# Redesigning an 80-residue minibinder against 6-carboxy-5,6,7,8-tetrahydropterin synthase, swap by swap

The surface covered here is a mix of β-strands and loops on 6-carboxy-5,6,7,8-tetrahydropterin synthase from Pseudobdellovibrionaceae. It offers a loop phenylalanine, a strand region rich in charged and aromatic side chains, and a flatter stretch of small residues between them. The structures and the binding outcomes below are all computed; nothing was measured at the bench.

Target sequence: MSTTTLHLAKQNFKFSAAHFLIFDETHAERLHGHNYQVKVDIKTPSEEELHSDGYFIDFNVFKKYIKARLDQWDEMVLLPENQKDMKFKKNGNSLEVTFRDRFYVFPVKEVSLLPVTNTSVEQLSRLLAEEFHAEFKQYGVKSVRVYVAETAGQGASTVVPSRA

Starting binder: GFEDYYNENGEFDEDVHDRAVAEFRPLAEAGSEAAASKLRALARARRYAAQGLSAEEASQQFMRDGDREYDEEIDEYDRQ

Modelled complex:
């Protein structure tokens, strides 16, 4: 049984967001922004693949889903919902964020709370790979690989499901 | 970004870079994956500066190098 990999890297998926990394109990960055590039590859179990010249599964379905998800992160503040030192309180149209000695207030619409403990490229790539794999399973997708990089030199990829 | 390690004349600032390495190394040794990732980015920055790249050129080169590394991982991925 052969598999086929759809390389979506040429789609130039990207988003810009603000965040900060947390390193330990007393060290964390200040809030700042990055431009992120995202690359996605999808492995299918099909022994036959017809590209844009007549195939059954239009990979535009994958592209549209990926872009819609990344657009939800674009121009947002990304915050780790599962970070033990970070507390969130909605106050009308504002979100109050307490992190150790820091206090922030953001418009609710400008924050994306992510089910992660740190908004690192490693955890972002994992989150997207897990989400895309779960969504794309309905189309027979065997695995998904997501690469996330920011222009300051940090990048990581995750494959879901993971390999031994 | 990469510009953090360059002075206002566009020259790579070894002192700023080396202080950042000294900051992140013990955090990475203590188990911070985010700090380890920062150290890898700092090593890239030094390599690009040694090639004479500006901060902007270094950023562009990083994205190209990530593409090459990604292509190599895809080749291994496709074999499985």
């Amino acid at each position: 049984m052969s598999t086929t990999t759809l390389h979506l890297a040429k789609q130039n998926f990207k988003f810009s967001a603000a965040h900060f990394l947390i390193f330990d109990e007393t060290h964390a960055e200040r809030l700042h922004g990055h431009n992120y590039q995202v690359k996605v590859d999808i492995k299918t179990p099909s022994e036959e693949e017809l590209h844009s010249d007549g195939y059954f599964i239009d990979f535009n379905v994958f592209k549209k889903y990926i872009k819609a998800r990344l657009d939800q992160w674009d121009e947002m503040v990304l915050l780790p919902e599962n970070q033990k030192d970070m507390k969130f309180k909605k106050n009308g149209n504002s979100l109050e964020v307490t992190f150790r000695d820091r206090f922030y207030v953001f418009p609710v619409k400008e924050v994306s709370l992510l089910p992660v403990t740190n908004t690192s490229v490693e955890q972002l790539s994992r989150l997207l790979a897990e989400e895309f794999h779960a969504e794309f399973k309905q189309y027979g997708v065997k695995s998904v690989r997501v690469y996330v990089a920011e222009t300051a030199g940090q990048g990581a990829s995750t494959v879901v499901p993971s390999r031994a | 970004g990469f510009e953090d390690y360059y002075n206002e004349n566009g020259e790579f600032d070894e002192d700023v870079h080396d202080r950042a390495v000294a900051e992140f190394r013990p955090l990475a040794e203590a188990g911070s994956e985010a700090a380890a990732s920062k150290l890898r980015a700092l090593a890239r920055a030094r390599r690009y500066a040694a090639q004479g790249l500006s901060a902007e050129e270094a950023s562009q080169q990083f994205m190209r190098d990530g593409d090459r590394e990604y292509d190599e991982e895809i080749d291994e991925y496709d074999r499985q």

In the starting model, the binder's first two helices sat around target Phe23, Glu29 and Glu122. Its long third helix ran past target Ala149, Gly153, Lys39, Asp41 and Arg145, and its end reached Lys43 and Arg163. Each mutant below was built on the incumbent, meaning the best design so far, and compared with it.

## G1V and F62S

Binder Phe62, on helix 3, packed on target Ala149, Gly153 and Gln154. Gly1, in the N-terminal loop, made only slight contact with Ala152. Against the target, the G1V/F62S form was predicted to perform far worse than the incumbent, which stayed in place. The model gave no reliable pose, so there are no new contacts to read. A likely factor is that serine is too small and polar to replace the phenyl ring.

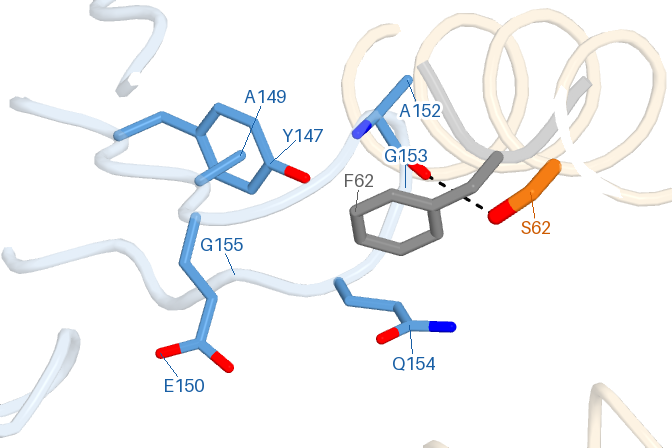
Close-up of F62S, with the old side chain in gray, the new one in orange and target residues including Ala149, Gly153 and Gln154 in blue. In every panel, a dashed line is a polar contact in that particular model; some don't hold up in repeat predictions, and the text doesn't count them.

## K38E, F62I and D78A

Binder Lys38 formed a salt bridge with target Glu29, hydrogen-bonded to Gln154 and packed on Phe23. Phe62 was as before, and Asp78 hydrogen-bonded to Thr5. The triple swap was a heavy predicted loss for binding, and the incumbent was kept. Again the pose was too uncertain to interpret. K38E would put a negative charge near Glu29, which probably hurt, though the three swaps can't be separated.

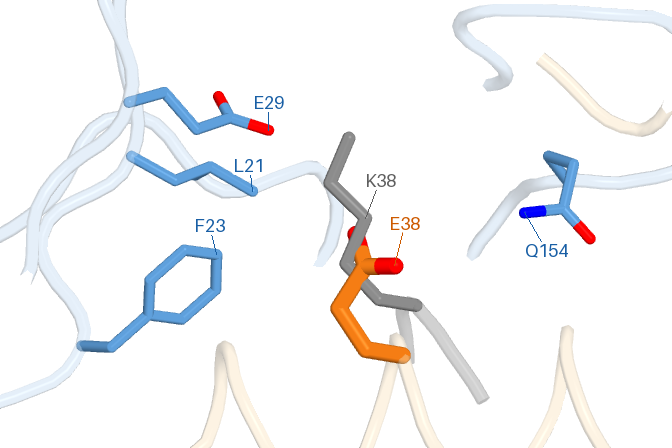
Close-up of K38E, with target Leu21, Phe23, Glu29 and Gln154 drawn.

## F62N, Y77M and D78Y

Binder Tyr77, near the end of helix 3, packed on target Thr5, Lys43, Val159 and Arg163 and hydrogen-bonded to Ser143. Phe62 and Asp78 had the contacts already described. Once this mutant was considered, binding was expected to decrease greatly relative to the incumbent, so nothing was carried forward. No dependable pose emerged. Methionine can't make the hydrogen bonds of a tyrosine hydroxyl, and asparagine lacks the ring at 62; either may have contributed.

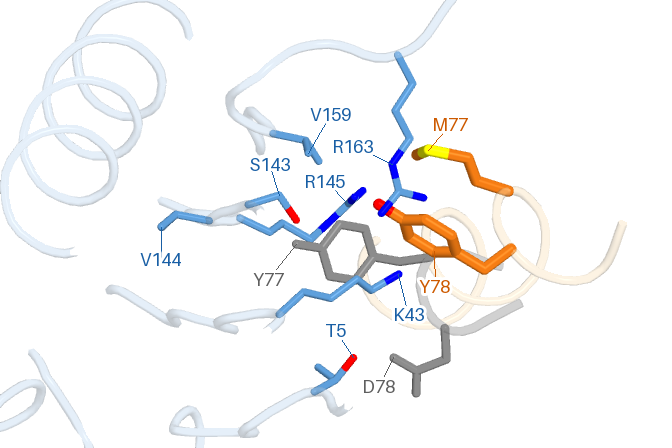
Close-up of Y77M and D78Y, laid onto the earlier design's pose, with target Thr5, Lys43, Ser143 and Arg163 among the residues drawn.

## M63L and Y77K

Binder Met63 packed on target Gln37 and Thr151, while Tyr77 still held its place beside Lys43 and Arg163. Against the target, the M63L/Y77K form was predicted to perform far worse than the incumbent, which stayed. The modelled complex was not trustworthy enough to show replacement contacts. One plausible reason is charge: Y77K brings a positive side chain to a spot already lined with target Lys43 and Arg163.

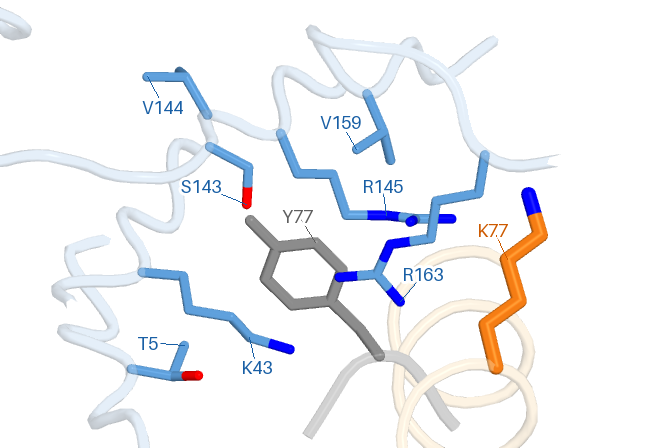
Close-up of Y77K, laid onto the earlier design's pose, with target Lys43, Ser143, Arg145 and Arg163 among the residues drawn.

## F62W and Y70K

Binder Tyr70 packed on target Lys39, Asp41, Arg145 and Tyr147 and hydrogen-bonded to Asp41. Phe62 kept its usual contacts. The pair was a predicted loss for binding, and the incumbent was retained. This time the pose could be read: Trp62 packed on Ala149, Ala152 and Gly153, and Lys70 formed a salt bridge with Asp41 but packed only on Tyr147. The lost aromatic packing at 70 may have outweighed the new ion pair, though F62W could share the blame.

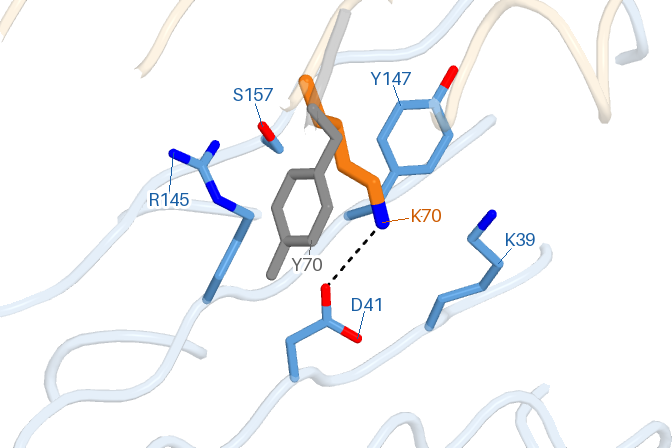
Close-up of Y70K, with the old binder laid onto the new pose and target Lys39, Asp41, Arg145, Tyr147 and Ser157 drawn.

## S32D, I74L and Y77H

Binder Ser32 hydrogen-bonded to the backbone of target Phe23 and packed on that residue. Ile74 packed on His7 and Asp41, and Tyr77 was as before. Once these swaps were made together, binding was expected to fall far below that of the incumbent, which remained the base. There was no firm pose, so the contacts can't say which swap mattered most. Histidine is smaller than tyrosine and may have filled the site at 77 less well.

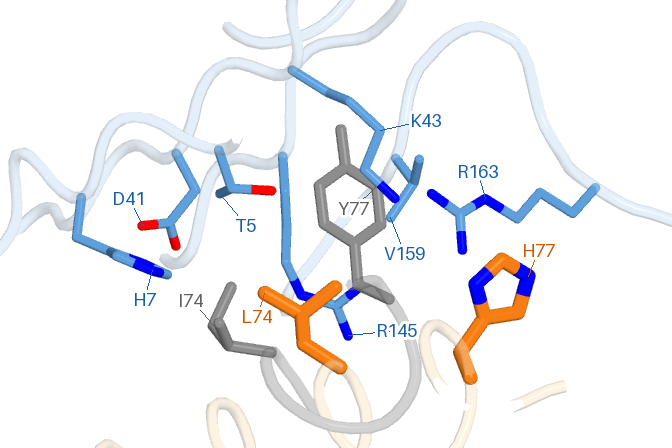
Close-up of Y77H and I74L, laid onto the earlier design's pose, with target His7, Asp41, Lys43 and Arg163 among the residues drawn.

## L27I, M63F and G66M

Binder Leu27, on helix 1, packed on target Phe23, Asp24 and His27. Met63 packed on Gln37 and Thr151, and Gly66 only grazed Tyr147. Against the target, the L27I/M63F/G66M form was predicted to perform better than the incumbent, and it became the new one. Ile27 kept the same three contacts, Phe63 added Ala149, and Met66 packed on Tyr147 and Gly155. The likeliest reason is the extra nonpolar surface along helix 3, but the three swaps were never tested apart.

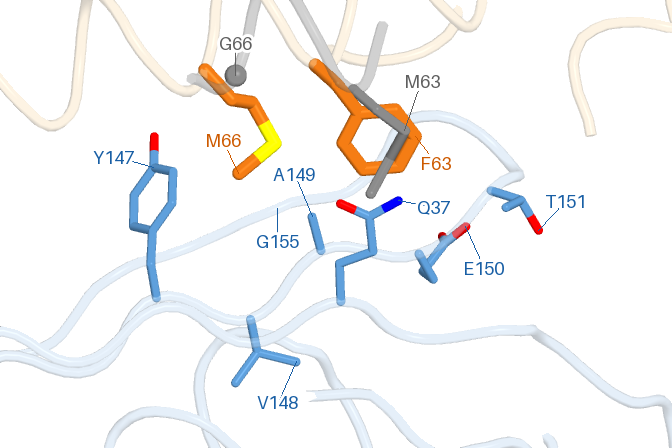
Close-up of M63F and G66M, with target Gln37, Tyr147, Ala149, Thr151 and Gly155 among the residues drawn.

## E73Q, E76Q and Y77L

In the new incumbent, binder Glu73 formed a salt bridge with target Arg145 and hydrogen-bonded to Ser157. Glu76 had only marginal contact with Arg163, and Tyr77 packed on Ser143, Val159 and Arg163. The triple swap was a predicted loss for binding, so the incumbent stood. Gln73 still hydrogen-bonded to Arg145 but carried no charge to pair with it, and Leu77 kept little more than a brush with Arg145. Both changes plausibly weakened this end of the helix.

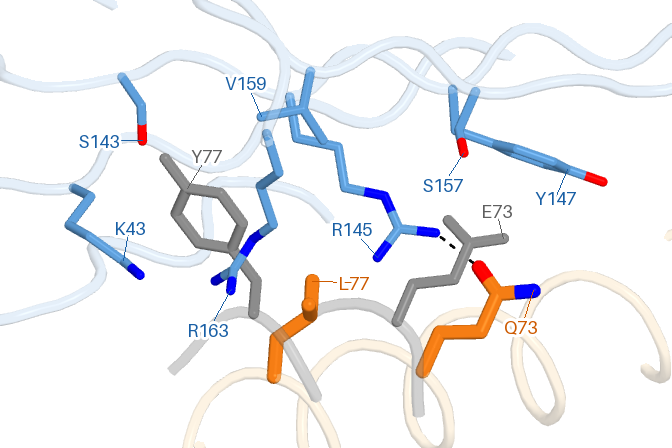
Close-up of Y77L and E73Q, with target Arg145, Ser157, Val159 and Arg163 among the residues drawn.

## S32L, A35V and Y70I

Binder Ser32 still hydrogen-bonded to the backbone of target Phe23, and Ala35 lay just within reach of Phe23. Tyr70 packed on Lys39, Asp41, Arg145, Tyr147 and Ser157, with hydrogen bonds to Asp41 and Arg145. Once this mutant was considered, binding was expected to decrease greatly relative to the incumbent, which was kept. Leu32 and Val35 both packed on Phe23, but Ile70 touched only Tyr147. Losing the broad aromatic contact at 70 is the probable main cost.

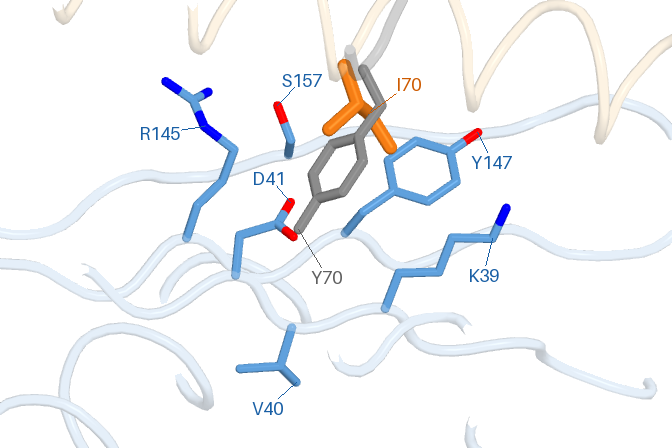
Close-up of Y70I, with target Lys39, Asp41, Arg145, Tyr147 and Ser157 among the residues drawn.

## F62I, D67E and I74V

Binder Phe62 packed on target Ala149, Gly153 and Gln154, Asp67 formed a salt bridge with Lys39, and Ile74 packed on His7 and Asp41. Against the target, this form was predicted to perform far worse than the incumbent, which stayed. Glu67 preserved the salt bridge, whereas Ile62 reached only Gly153 and Val74 barely met Arg145. The smaller side chains at 62 and 74 probably left surface uncovered.

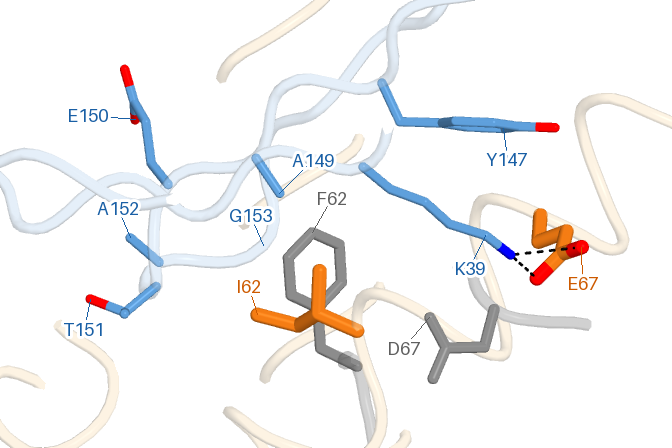
Close-up of F62I and D67E, with target Lys39, Ala149, Thr151 and Gly153 among the residues drawn.

## M66V, E73A and E76R

Binder Met66 packed on target Tyr147 and Gly155. Glu73 held its salt bridge with Arg145, and Glu76 sat at the margin near Arg163. The combination was a predicted loss for binding, and the incumbent continued. Val66 still packed well, on Lys39, Tyr147 and Ala149, but Ala73 and Arg76 made no lasting contact. The missing ion pair with Arg145 is a reasonable suspect.

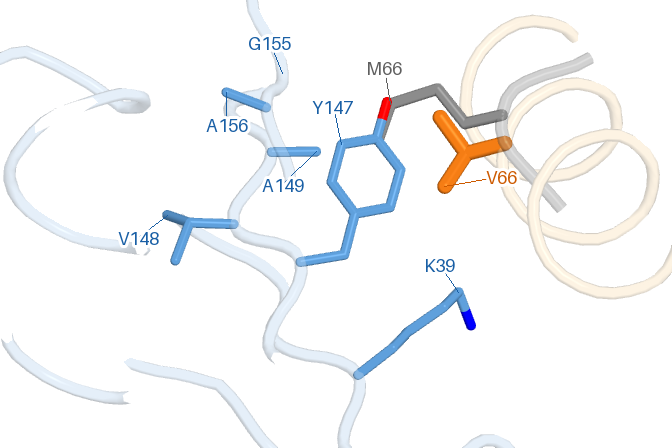
Close-up of M66V, with target Lys39, Tyr147, Ala149 and Gly155 among the residues drawn.

## G1L, I27N and A34Y

Binder Ile27 packed on target Phe23, Asp24 and His27, and Ala34 packed on Phe23. Gly1 had only light contact with Thr151 and Ala152. Once the three swaps were in, binding was expected to decrease greatly relative to the incumbent, so they were dropped. The model offered no pose worth reading. Polar Asn27 is a poor match for the nonpolar contact with Phe23, and Tyr34 may be too bulky for its position.

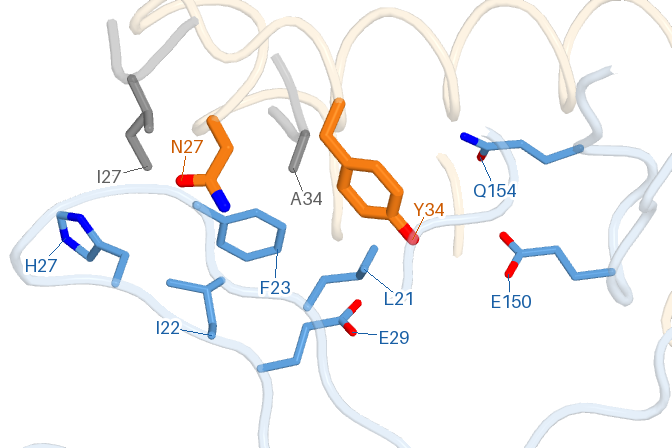
Close-up of A34Y and I27N, with target Phe23, His27, Glu29 and Gln154 among the residues drawn.

## Y70F and D71N

Binder Tyr70 had its wide packing plus hydrogen bonds to target Asp41 and Arg145, while Asp71 had no lasting contact. Against the target, the Y70F/D71N form was predicted to perform better than the incumbent and replaced it. Phe70 gave up the hydrogen bonds but packed on Lys39, Val40, Asp41, Arg145 and Tyr147. This suggests that the ring matters more than the hydroxyl here. Asn71 still touched nothing, so any contribution from it is unexplained.

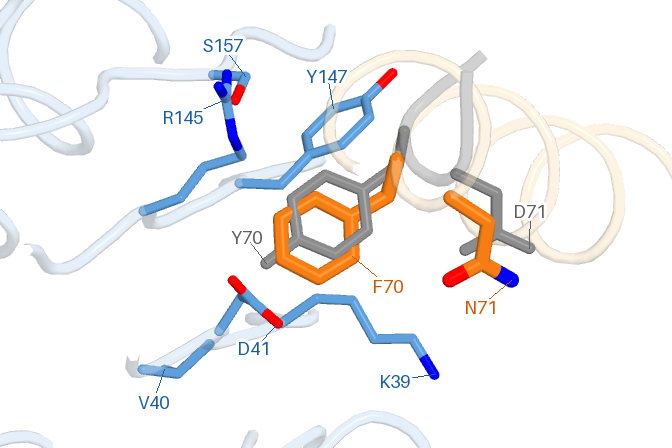
Close-up of Y70F and D71N, with target Lys39, Val40, Asp41, Arg145, Tyr147 and Ser157 drawn.

## F2L, E69Y and Y77H

Binder Phe2 packed on target Ala152 and Gly153, Glu69 lightly touched Tyr147, and Tyr77 now packed on Arg163 with a backbone hydrogen bond to it. The triple swap was a heavy predicted loss for binding, and the incumbent was kept. His77 gained a side-chain hydrogen bond to Arg163, but Leu2 packed only on Ala152 and Tyr69 had no stable contact. The binder also shifted, and Phe70 lost its packing on Lys39 and Val40, which may explain much of the drop.

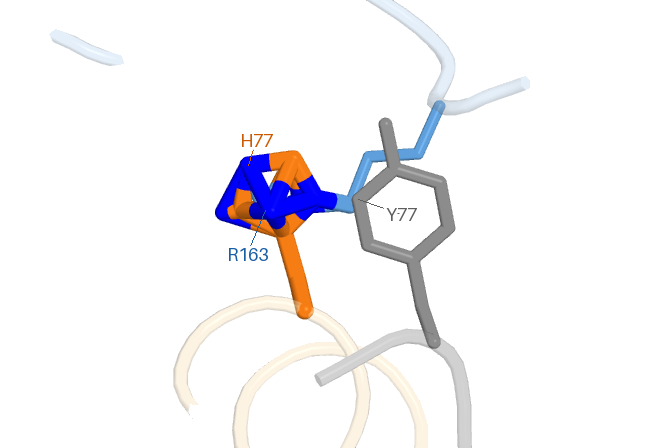
Close-up of Y77H, with the old binder laid onto the new pose and target Arg163 drawn.

## K38H, D78T and Q80N

Binder Lys38 formed a salt bridge with target Glu29, Asp78 formed one with Lys43, and Gln80 lay near Arg163. Once this mutant was considered, binding was expected to decrease relative to the incumbent, which stayed. His38 only skimmed Phe23 and Gln154. Thr78 hydrogen-bonded to Thr5, and Asn80 packed on Arg163. Giving up two ion pairs probably cost more than these contacts returned.

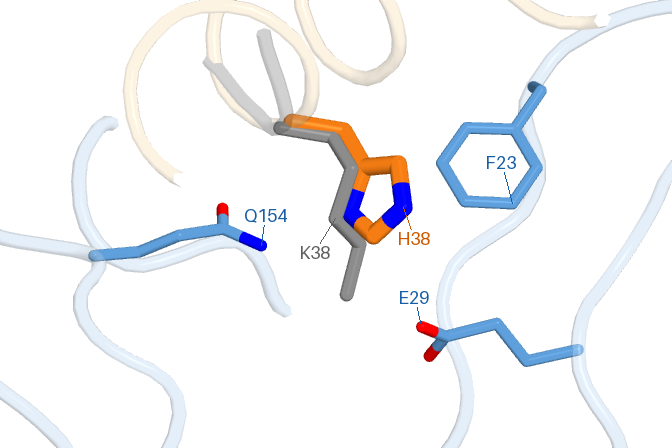
Close-up of K38H, with target Phe23, Glu29 and Gln154 drawn.

## F2V and F62V

Binder Phe2 packed on target Ala152 and Gly153, and Phe62 on Ala149, Gly153 and Gln154. Against the target, the F2V/F62V form was predicted to perform far worse than the incumbent, so neither swap was kept. Val2 made only faint contact, and Val62 held on to Gly153 alone. Two rings were replaced by much smaller side chains, and Met66's new packing on Gly153 and Gln154 evidently did not make up for it.

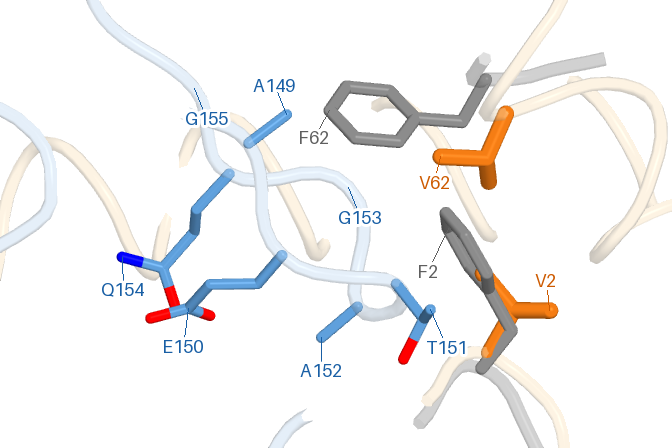
Close-up of F62V and F2V, with target Ala149, Ala152, Gly153 and Gln154 among the residues drawn.

## S59E and D67A

Binder Ser59 had no lasting contact, while Asp67 formed a salt bridge with target Lys39. The pair was a predicted gain for binding and became the incumbent. Glu59 packed on Thr151, and Ala67 only brushed Lys39. The contacts don't fully explain the gain, since an ion pair was lost, and the two swaps were not separated.

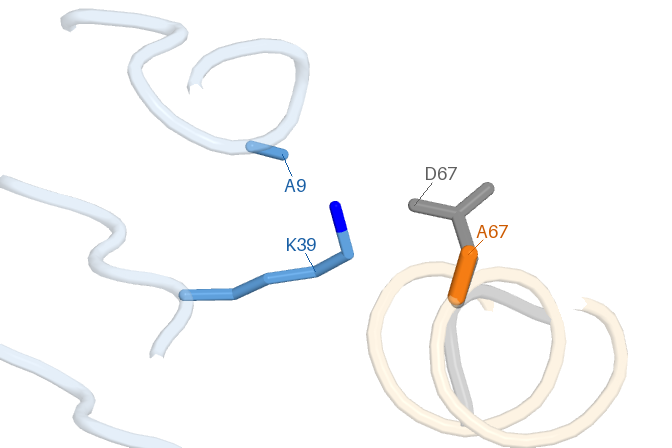
Close-up of D67A, with target Ala9 and Lys39 drawn.

## The final design

That last mutant was the best overall, and was predicted to bind far better than the starting design. It carries L27I, S59E, M63F, G66M, D67A, Y70F and D71N.

Final binder: GFEDYYNENGEFDEDVHDRAVAEFRPIAEAGSEAAASKLRALARARRYAAQGLSAEEAEQQFFRDMAREFNEEIDEYDRQ

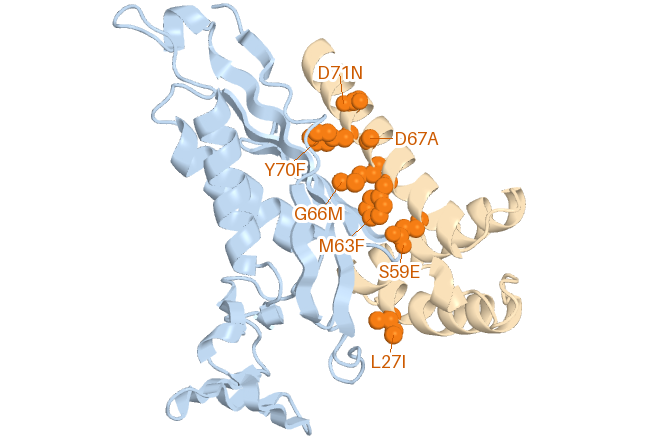
The whole final complex, with the target in pale blue, the binder in pale orange and the side chains that differ from the start as orange spheres.

## What this target wants from a binder

The predictions favor a helix with a nonpolar, largely aromatic face against the target's strands. Position 62 appears to want phenylalanine: serine, asparagine, isoleucine, valine and even tryptophan all appeared in weaker mutants, though always beside other swaps. Position 70 wants an aromatic ring over target Lys39, Asp41, Arg145 and Tyr147. Phenylalanine was favored there, while lysine and isoleucine came with losses. Phe63 and Met66 add useful nonpolar cover, and Phe2 seems worth keeping near Ala152 and Gly153.

Around that face, charge should complement the target: Lys38 toward Glu29, Glu73 toward Arg145 and Asp78 toward Lys43. Every mutant that changed one of these was predicted to be weaker, again in combination. Not every ion pair is needed, since the one from Asp67 to Lys39 was lost in a mutant that improved. Tyr77 is best left alone, as methionine, lysine, histidine and leucine all came with losses.

Near target Phe23, the predictions favor a nonpolar residue at 27, a small one at 34 and serine at 32. What to avoid is shrinking the aromatic residues, placing polar groups where the packing is nonpolar, and setting like charges against each other.